Client: There is a proline near the start of a helix at this site. What protein does it belong to, and what is my starting binder?

Consultant: The target is a P-II family nitrogen regulator from Bradyrhizobium, and the binder is a nanobody.

Client: Then here is the target sequence: MTKYHLKKRIDIVVEAPLTRTLANQLDAANVPGYSVLPILEGRGMINAWTSEGQVSNSANMVAMFCVVDPAQVDAVIEAVLGVIRDRIGFVTIADVLVVRPERF

And the starting nanobody: QVQLQESGGGLVQAGGSLRLSCAASGSTFIFDWMGWYRQAPGKLRELVAAINSNGRTIYADSVKGRFTISRDNAKNTVYLQMNSLKAEDTAVYYCNAFLVRGGGFYDYWGQGTQVTVSS

Modelled complex:
């Protein structure tokens, strides 16, 4: 019988130059792994990547995510907020079920 | 092929100034971000400063108020004015350029230039 395991998925959106800084902080927080995804286009509530709400190829942001045990969330969020601080970016947390927990 | 060439590194006394330059060749693109990273022996490479195509800047806390990043899009060149240098600023400084184009992204690095701050 296939079992599903409850974990937390943390998604982080940061300005591209902060990617390595954030990756270093995730490693220091002992996350089992993370993924980096380019953002081709986007628009924020307060700020647009481009002016006037245009959607363009000038993506200045990168998405990162990791899947962690619930007990790790506070440490990861503290590290992430230390990088983002007052800069453009955000972090979200979601409950997820993983099928192959030995890979996370 | 895009190539980044740093210049302006060297030996300087504490309290002094240096100006780093990095010219990109082999590309007609205006990069989304250009910036400077540094790596001291035994340390991880860290962001120093970055500037996007619209002039938005990011600085590491350790350099705010002392370093100024700028770029010339027509010359595809990024500059780092480093004032009030400290021994802690001693590192190899790497130029970086970042571009999103055609459904992909490209991350280019220079070879690095040594900055040494003596007391």
């Amino acid at each position: 019988m296939t079992k599903y395991h409850l974990k937390k998925r943390i998604d982080i959106v940061v300005e591209a130059p902060l990617t390595r800084t954030l990756a270093n902080q995730l490693d220091a927080a002992n996350v089992p792994g993370y993924s980096v995804l380019p953002i081709l286009e986007g628009r924020g509530m307060i700020n647009a990547w481009t002016s006037e709400g245009q959607v363009s190829n000038s993506a200045n942001m990168v998405a990162m995510f990791c899947v962690v045990d619930p007990a790790q969330v506070d440490a990861v969020i503290e590290a992430v907020l230390g990088v983002i601080r007052d800069r453009i970016g955000f972090v979200t947390i979601a409950d997820v079920l993983v099928v192959r927990p030995e890979r996370f | 092929q895009v190539q980044l060439q740093e210049s302006g590194g060297g030996l300087v006394q504490a309290g002094g100034s240096l100006r780093l330059s990095c010219a990109a060749s082999g590309s007609t693109f205006i990069f989304d971000w250009m910036g400077w990273y540094r790596q001291a022996p035994g340390k991880l490479r860290e962001l120093v400063a970055a500037i996007n195509s619209n002039g938005r800047t990011i600085y590491a806390d350790s350099v705010k108020g002392r370093f100024t990043i700028s770029r010339d899009n027509a010359k595809n060149t990024v500059y780092l004015q480093m004032n009030s240098l400290k021994a802690e600023d001693t590192a190899v400084y790497y130029c970086n350029a970042f571009l999103v184009r055609g459904g992909g992204f490209y991350d280019y690095w220079g070879q690095g230039t040594q900055v040494t701050v003596s007391s």

Consultant: Numbering runs sequentially along each chain, without an antibody scheme. All structures and binding outcomes here are computed, and none has been measured. The starting design has no reliable pose on the target.

Client: Rank D32G/Y59K against that starting design: which is predicted to bind more strongly?

Consultant: Neither; they look equivalent in the predictions. Gly32 in CDR1 only grazes the target's Ser58 and Asn60. Lys59 in CDR2 hydrogen-bonds to the target's Arg87, but through its backbone, which needs no lysine. The starting design remains the running best.

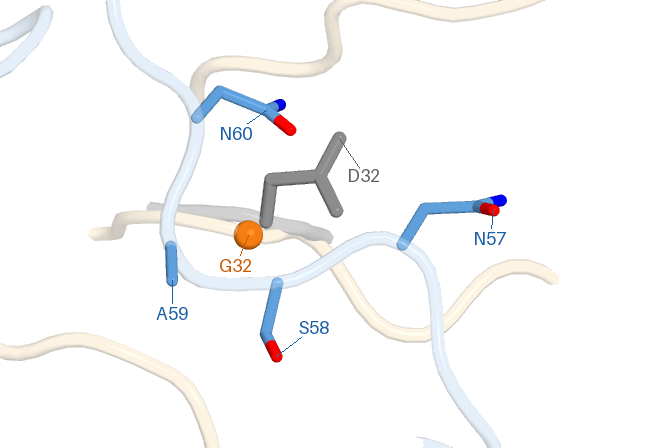
D32G near the target's Ser58, Ala59 and Asn60, with the old side chain gray, the new one orange and target residues blue. Dashes in these pictures mark polar contacts in a single prediction; a bond that most other predictions lack is treated as absent in the text.

Client: Before I put D107Q on the order sheet, is it expected to hurt binding?

Consultant: Yes, predicted binding suffers. The replacement removes a negative charge from CDR3, but neither version has a dependable pose, so contacts cannot explain the drop. Asp107 stays.

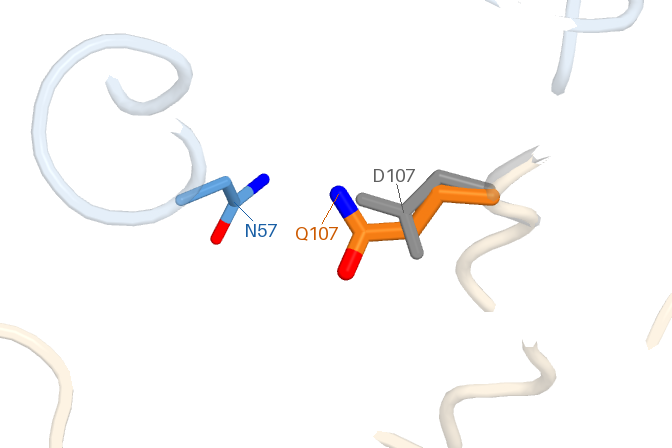
D107Q near the target's Asn57, with the old binder laid onto the new pose.

Client: Is predicted binding lower or higher after D32N/V100Q?

Consultant: Much higher, by prediction, and a defined pose emerges. Asn32 rests against the target's Ala59. Gln100 in CDR3 packs against the target's Pro38 and hydrogen-bonds to the backbone of Ile39, Ser58, Ala59 and Met61. A glutamine amide can both donate and accept hydrogen bonds, which valine's side chain cannot, so it plausibly suits this exposed backbone. The replacements arrive together and share the credit, and this mutant becomes the running best.

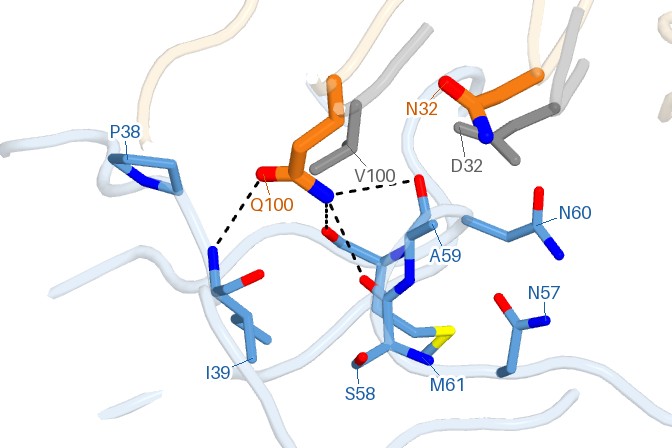
D32N/V100Q with the target's Pro38, Ile39 and Asn57 through Met61.

Client: How does T57H/I58D rank against the running best?

Consultant: The running best is predicted to bind far more strongly. In its CDR2, Thr57 only brushes the target's Gln54, while Ile58 packs against the target's Glu15. The mutant has no trustworthy pose. Aspartate beside that glutamate could be repelled, though the histidine may also contribute.

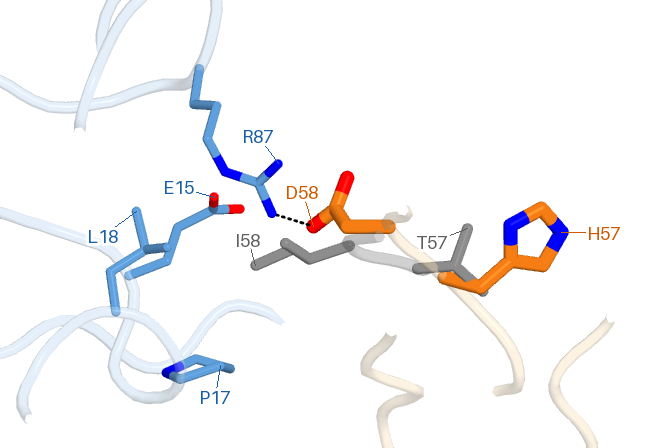
T57H/I58D with the target's Glu15, Pro17, Leu18 and Arg87.

Client: Would ordering I58W/Q100V cost me any predicted binding?

Consultant: Yes, a great deal, according to the model, and the pose becomes uncertain. Returning to Val100 removes the amide that bonds to the target's backbone, while tryptophan may be too bulky where Ile58 meets the target's Glu15. Either could account for the loss.

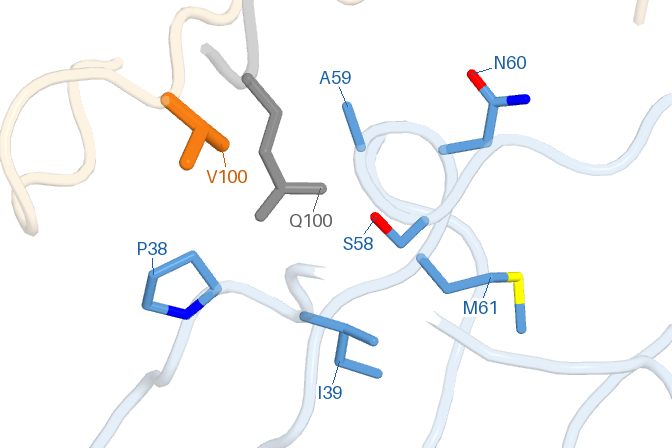
The Q100V replacement with the target's Pro38, Ile39 and Ser58 through Met61.

Client: Does computed binding go down or up with R56K/I58R?

Consultant: Far down in the predictions, with no convincing pose. In the running best, Arg56 of CDR2 forms a salt bridge with the target's Glu15 and lies against Thr50, Gln54 and Ile88. Lysine keeps the charge but changes its reach, and Arg58 puts a long, charged chain in place of a compact hydrophobic one. Extra positive charge near Glu15 is evidently no guarantee of a gain.

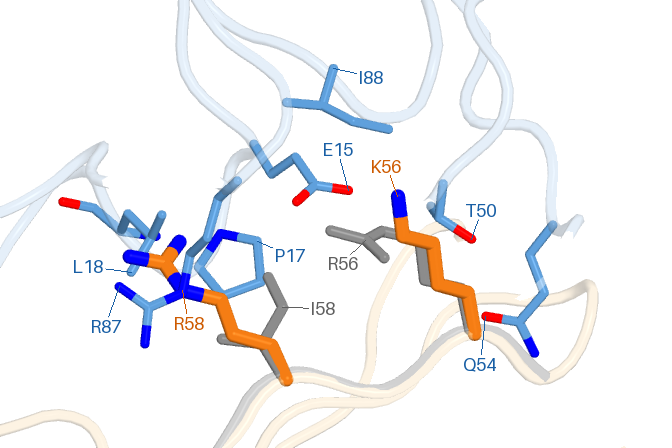
R56K/I58R laid onto the earlier design's pose, with target residues including Glu15, Gln54, Arg87 and Ile88.

Client: Which is expected to be stronger, Q100T or the running best?

Consultant: The running best, as modelled. Threonine just skims the target's Ala59, without glutamine's backbone hydrogen bonds. The binder's Trp33 gains a hydrogen bond to the target's Asn60, but its Phe105 loses the target's Val36 and Leu37, and its Arg56 loses Gln54. This single replacement suggests that polarity is not enough at position 100, and that glutamine's reach matters too.

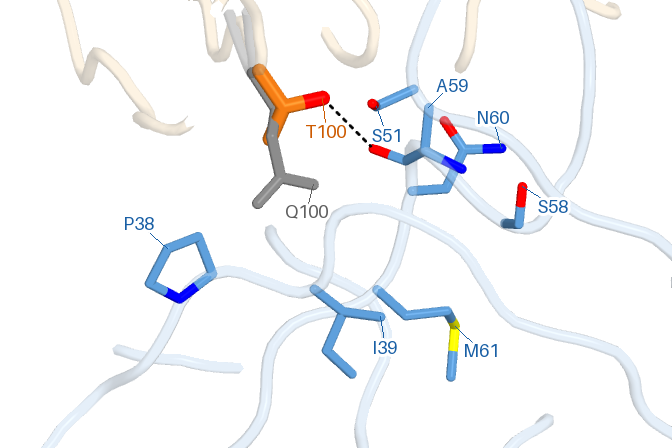
Q100T with target residues including Pro38, Ile39, Ser58, Ala59 and Met61.

Client: Before G104T/F105I goes on the order sheet, does it harm modelled binding?

Consultant: No, it is predicted to help, and it becomes the running best. In CDR3, Gly104 grazes the target's Pro38, whereas Thr104 has no consistent contact. Phe105 covers the target's Val36, Leu37 and Pro38, while Ile105 keeps only Pro38. The binder's Arg56 also stops packing against the target's Gln54. Shrinking contacts do not explain a gain. Two beta-branched residues might steady the loop, but that is a guess, and neither is tested alone.

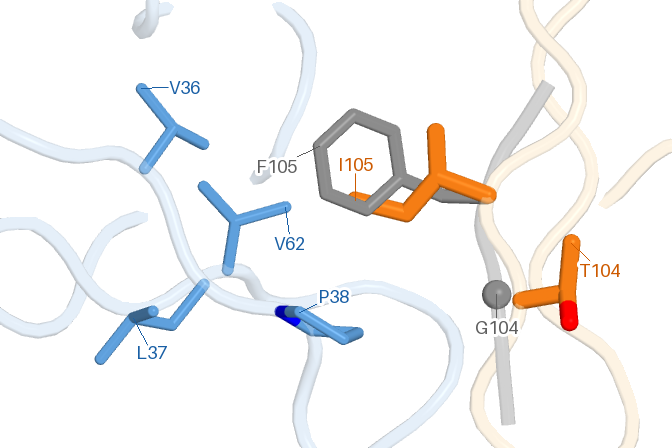
G104T/F105I with the target's Val36, Leu37, Pro38 and Val62.

Client: Is predicted binding lower or higher after Y59D/F98L?

Consultant: Much lower, as computed. Asp59 keeps Tyr59's backbone hydrogen bond to the target's Arg87. In CDR3, Phe98 spans the target's Ala16 and Val62, but leucine reaches only Ala16. Elsewhere, Trp33 loses its bond to the backbone of the target's Asn60, and Gln100 loses the target's Pro38 and its bond to Ser58. The smaller side chain may loosen this whole region, although the new charge at 59 could share the blame.

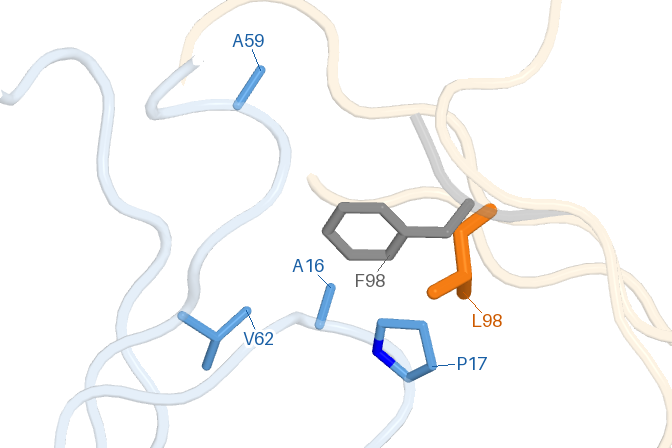
The F98L replacement with the target's Ala16, Pro17, Ala59 and Val62.

Client: Rank W33H/I105E against the running best.

Consultant: The running best appears far stronger in the predictions, and the mutant has no settled pose. Trp33 in CDR1 packs against the target's Glu15, Pro17 and Asn60, and hydrogen-bonds to the Asn60 backbone. Histidine offers much less ring surface, while Glu105 brings a charge to the target's nonpolar Pro38. Both are plausible causes.

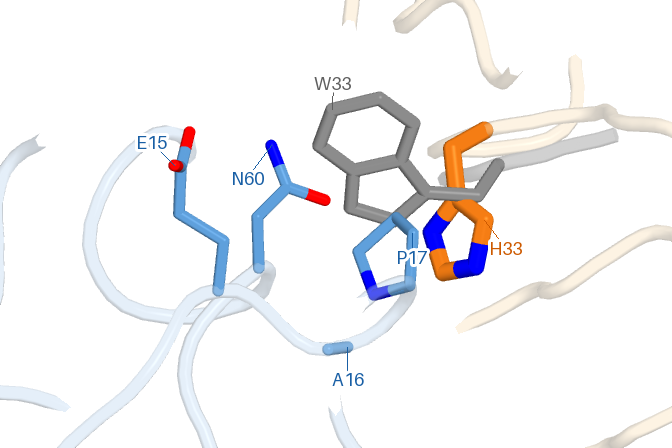
The W33H replacement with the target's Glu15, Ala16, Pro17 and Asn60.

Client: If I order F98Q, is binding expected to suffer?

Consultant: Yes, predicted binding falls sharply, and the pose is no longer reliable. Here the replacement stands alone. The target's Ala16 and Val62 have hydrocarbon side chains that suit a phenyl ring and offer an amide no partner. That fits the leucine mutant too, and suggests the spot needs both size and hydrophobicity.

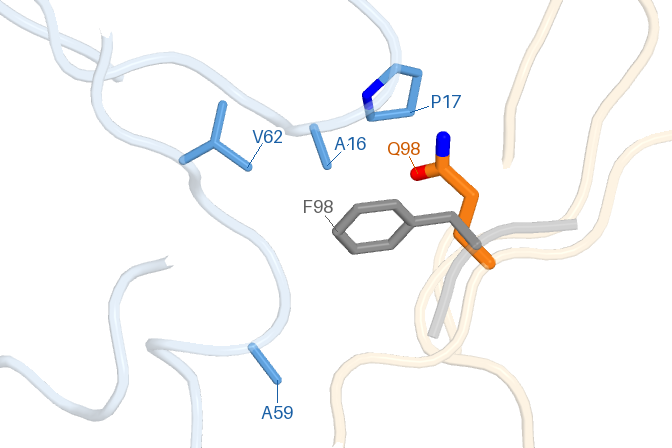
F98Q with the target's Ala16, Pro17, Ala59 and Val62.

Client: Which way does N32G/G103S move computed binding?

Consultant: A long way down, the model says, and the pose shifts. Gly32 gives up Asn32's packing on the target's Ala59 and only brushes Asn60. In CDR3, Gly103 grazes the target's Pro38 and Leu40, and Ser103 only Leu40. The binder's Asp61 gains a salt bridge to the target's Arg87, but its Lys64 comes near that same positive charge. Meanwhile Arg45, Phe98 and Gln100 lose contacts with the target's Arg20, Val62 and Ser58, respectively. Moving a glycine may alter both loops, so I cannot single out either replacement.

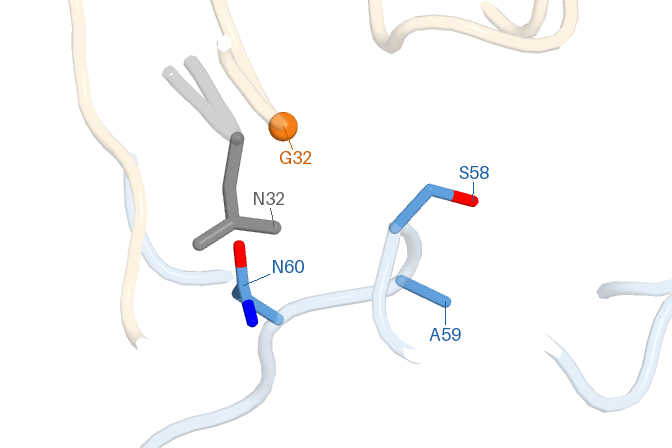
The N32G replacement with the target's Ser58, Ala59 and Asn60.

Client: Between R56S and the running best, which is predicted to bind more strongly?

Consultant: The mutant appears stronger as modelled, and becomes the running best. Arg56 packs against the target's Glu15 and Ile88, with a salt bridge to Glu15 and a hydrogen bond to Gln54, while serine makes no lasting contact. However, the binder's Asn52 now hydrogen-bonds to the target's Asn60, and Gln100 packs against the target's Ile39. The backbone bond to the target's Arg87 passes from Tyr59 to Thr57, and the binder's Arg45 leaves the target's Arg20. Perhaps removing a long side chain lets CDR2 settle better, outweighing the salt bridge.

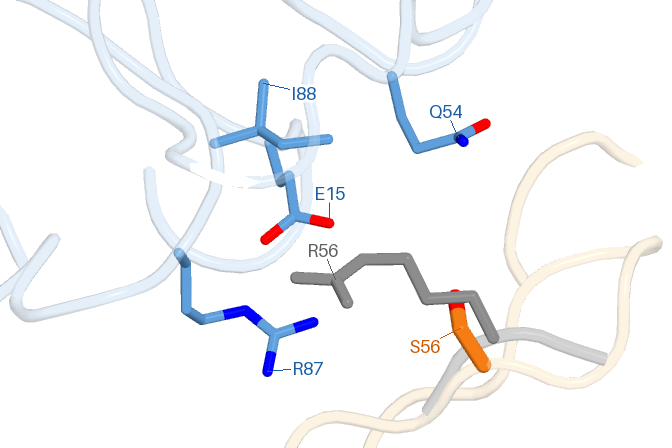
R56S with the target's Glu15, Gln54, Arg87 and Ile88.

Client: Before I order W33Y/Q100L, tell me: does it hurt?

Consultant: Yes, the expected loss is large, and no credible pose remains. Tyrosine is aromatic but may not reproduce Trp33's fit against the target's Glu15, Pro17 and Asn60. Leucine's side chain cannot make Gln100's hydrogen bonds to the target's backbone. With both changed, their shares are unknown.

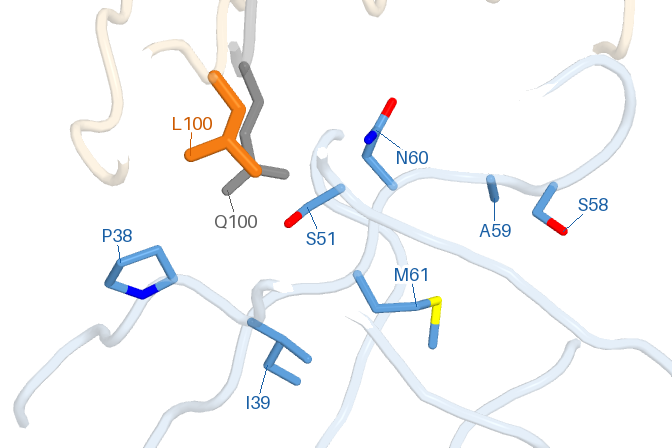
The Q100L replacement with target residues including Pro38, Ile39, Ser58, Ala59 and Met61.

Client: Is modelled binding lower or higher with T57Y/Q100M?

Consultant: Far lower, by prediction. Tyr57 retains the backbone bond to the target's Arg87. Met100 packs against the target's Pro38, Ile39 and Ala59 just as glutamine does, but the hydrogen bonds to the backbone are gone. Although tyrosine's bulk may contribute, this suggests that filling the space at 100 is not enough without the amide.

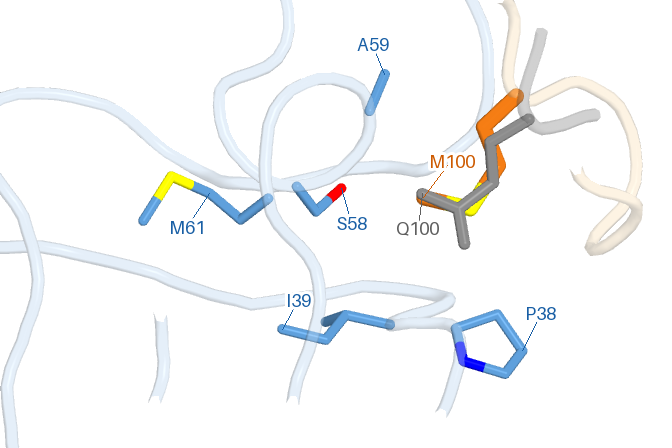
The Q100M replacement with the target's Pro38, Ile39, Ser58, Ala59 and Met61.

Client: How does I58T compare with the running best?

Consultant: The running best is predicted to be much stronger, and the mutant lacks a dependable pose. Ile58 now nestles against the target's Glu15, Pro17, Leu18 and Arg87. Threonine keeps the branching but is smaller and polar, so it probably covers the proline and leucine poorly. With the aspartate, tryptophan and arginine mutants, this points to a need for a medium-sized hydrophobic side chain.

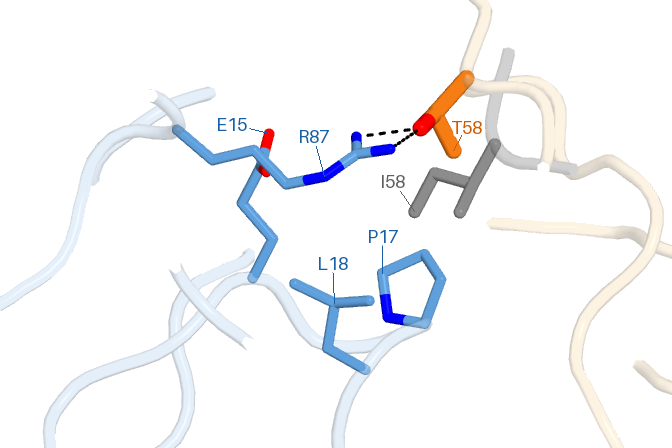
I58T with the target's Glu15, Pro17, Leu18 and Arg87.

Client: Which design is best overall?

Consultant: The one carrying D32N/R56S/V100Q/G104T/F105I. It is predicted to bind far better than the start, with moderate confidence in its interface.

Its sequence is: QVQLQESGGGLVQAGGSLRLSCAASGSTFIFNWMGWYRQAPGKLRELVAAINSNGSTIYADSVKGRFTISRDNAKNTVYLQMNSLKAEDTAVYYCNAFLQRGGTIYDYWGQGTQVTVSS

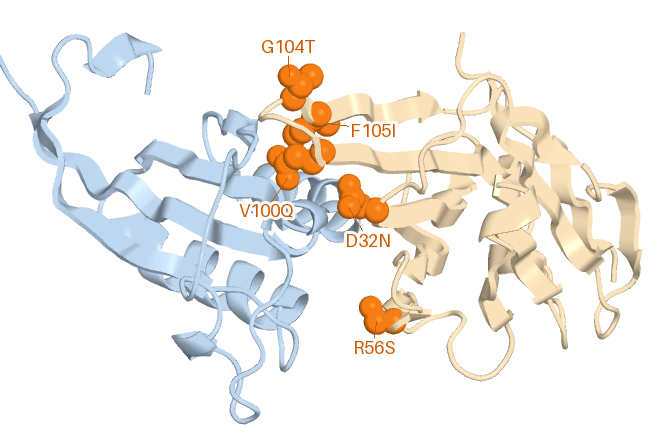
The whole final complex, with the target pale blue, the binder pale orange and side chains that differ from the start as orange spheres.

Client: So what does this target want from a binder?

Consultant: The predictions favor hydrophobic cover around the target's Pro17, supplied by the binder's Trp33, Leu47, Ala50 and Ile58, with Phe98 over the target's Ala16 and Val62. They also favor glutamine at 100, long and polar enough to bond to the backbone of the target's Ile39, Ser58, Ala59 and Met61. Beside it, Asn32 meets the target's Ala59 and Ile105 its Pro38, though neither is tested alone. Serine is preferred to arginine at 56.

Framework residues add contacts that no mutant tests directly: Tyr37 with the backbone of the target's Pro17, Leu44 and Arg45 with its Asn24, and Asp61 with its Arg85.

The predictions argue against polar or smaller residues at 58 and 98, and against a short or nonpolar side chain at 100. More tentatively, since these come from paired replacements, avoid charge or bulk at 58 and smaller rings at 33.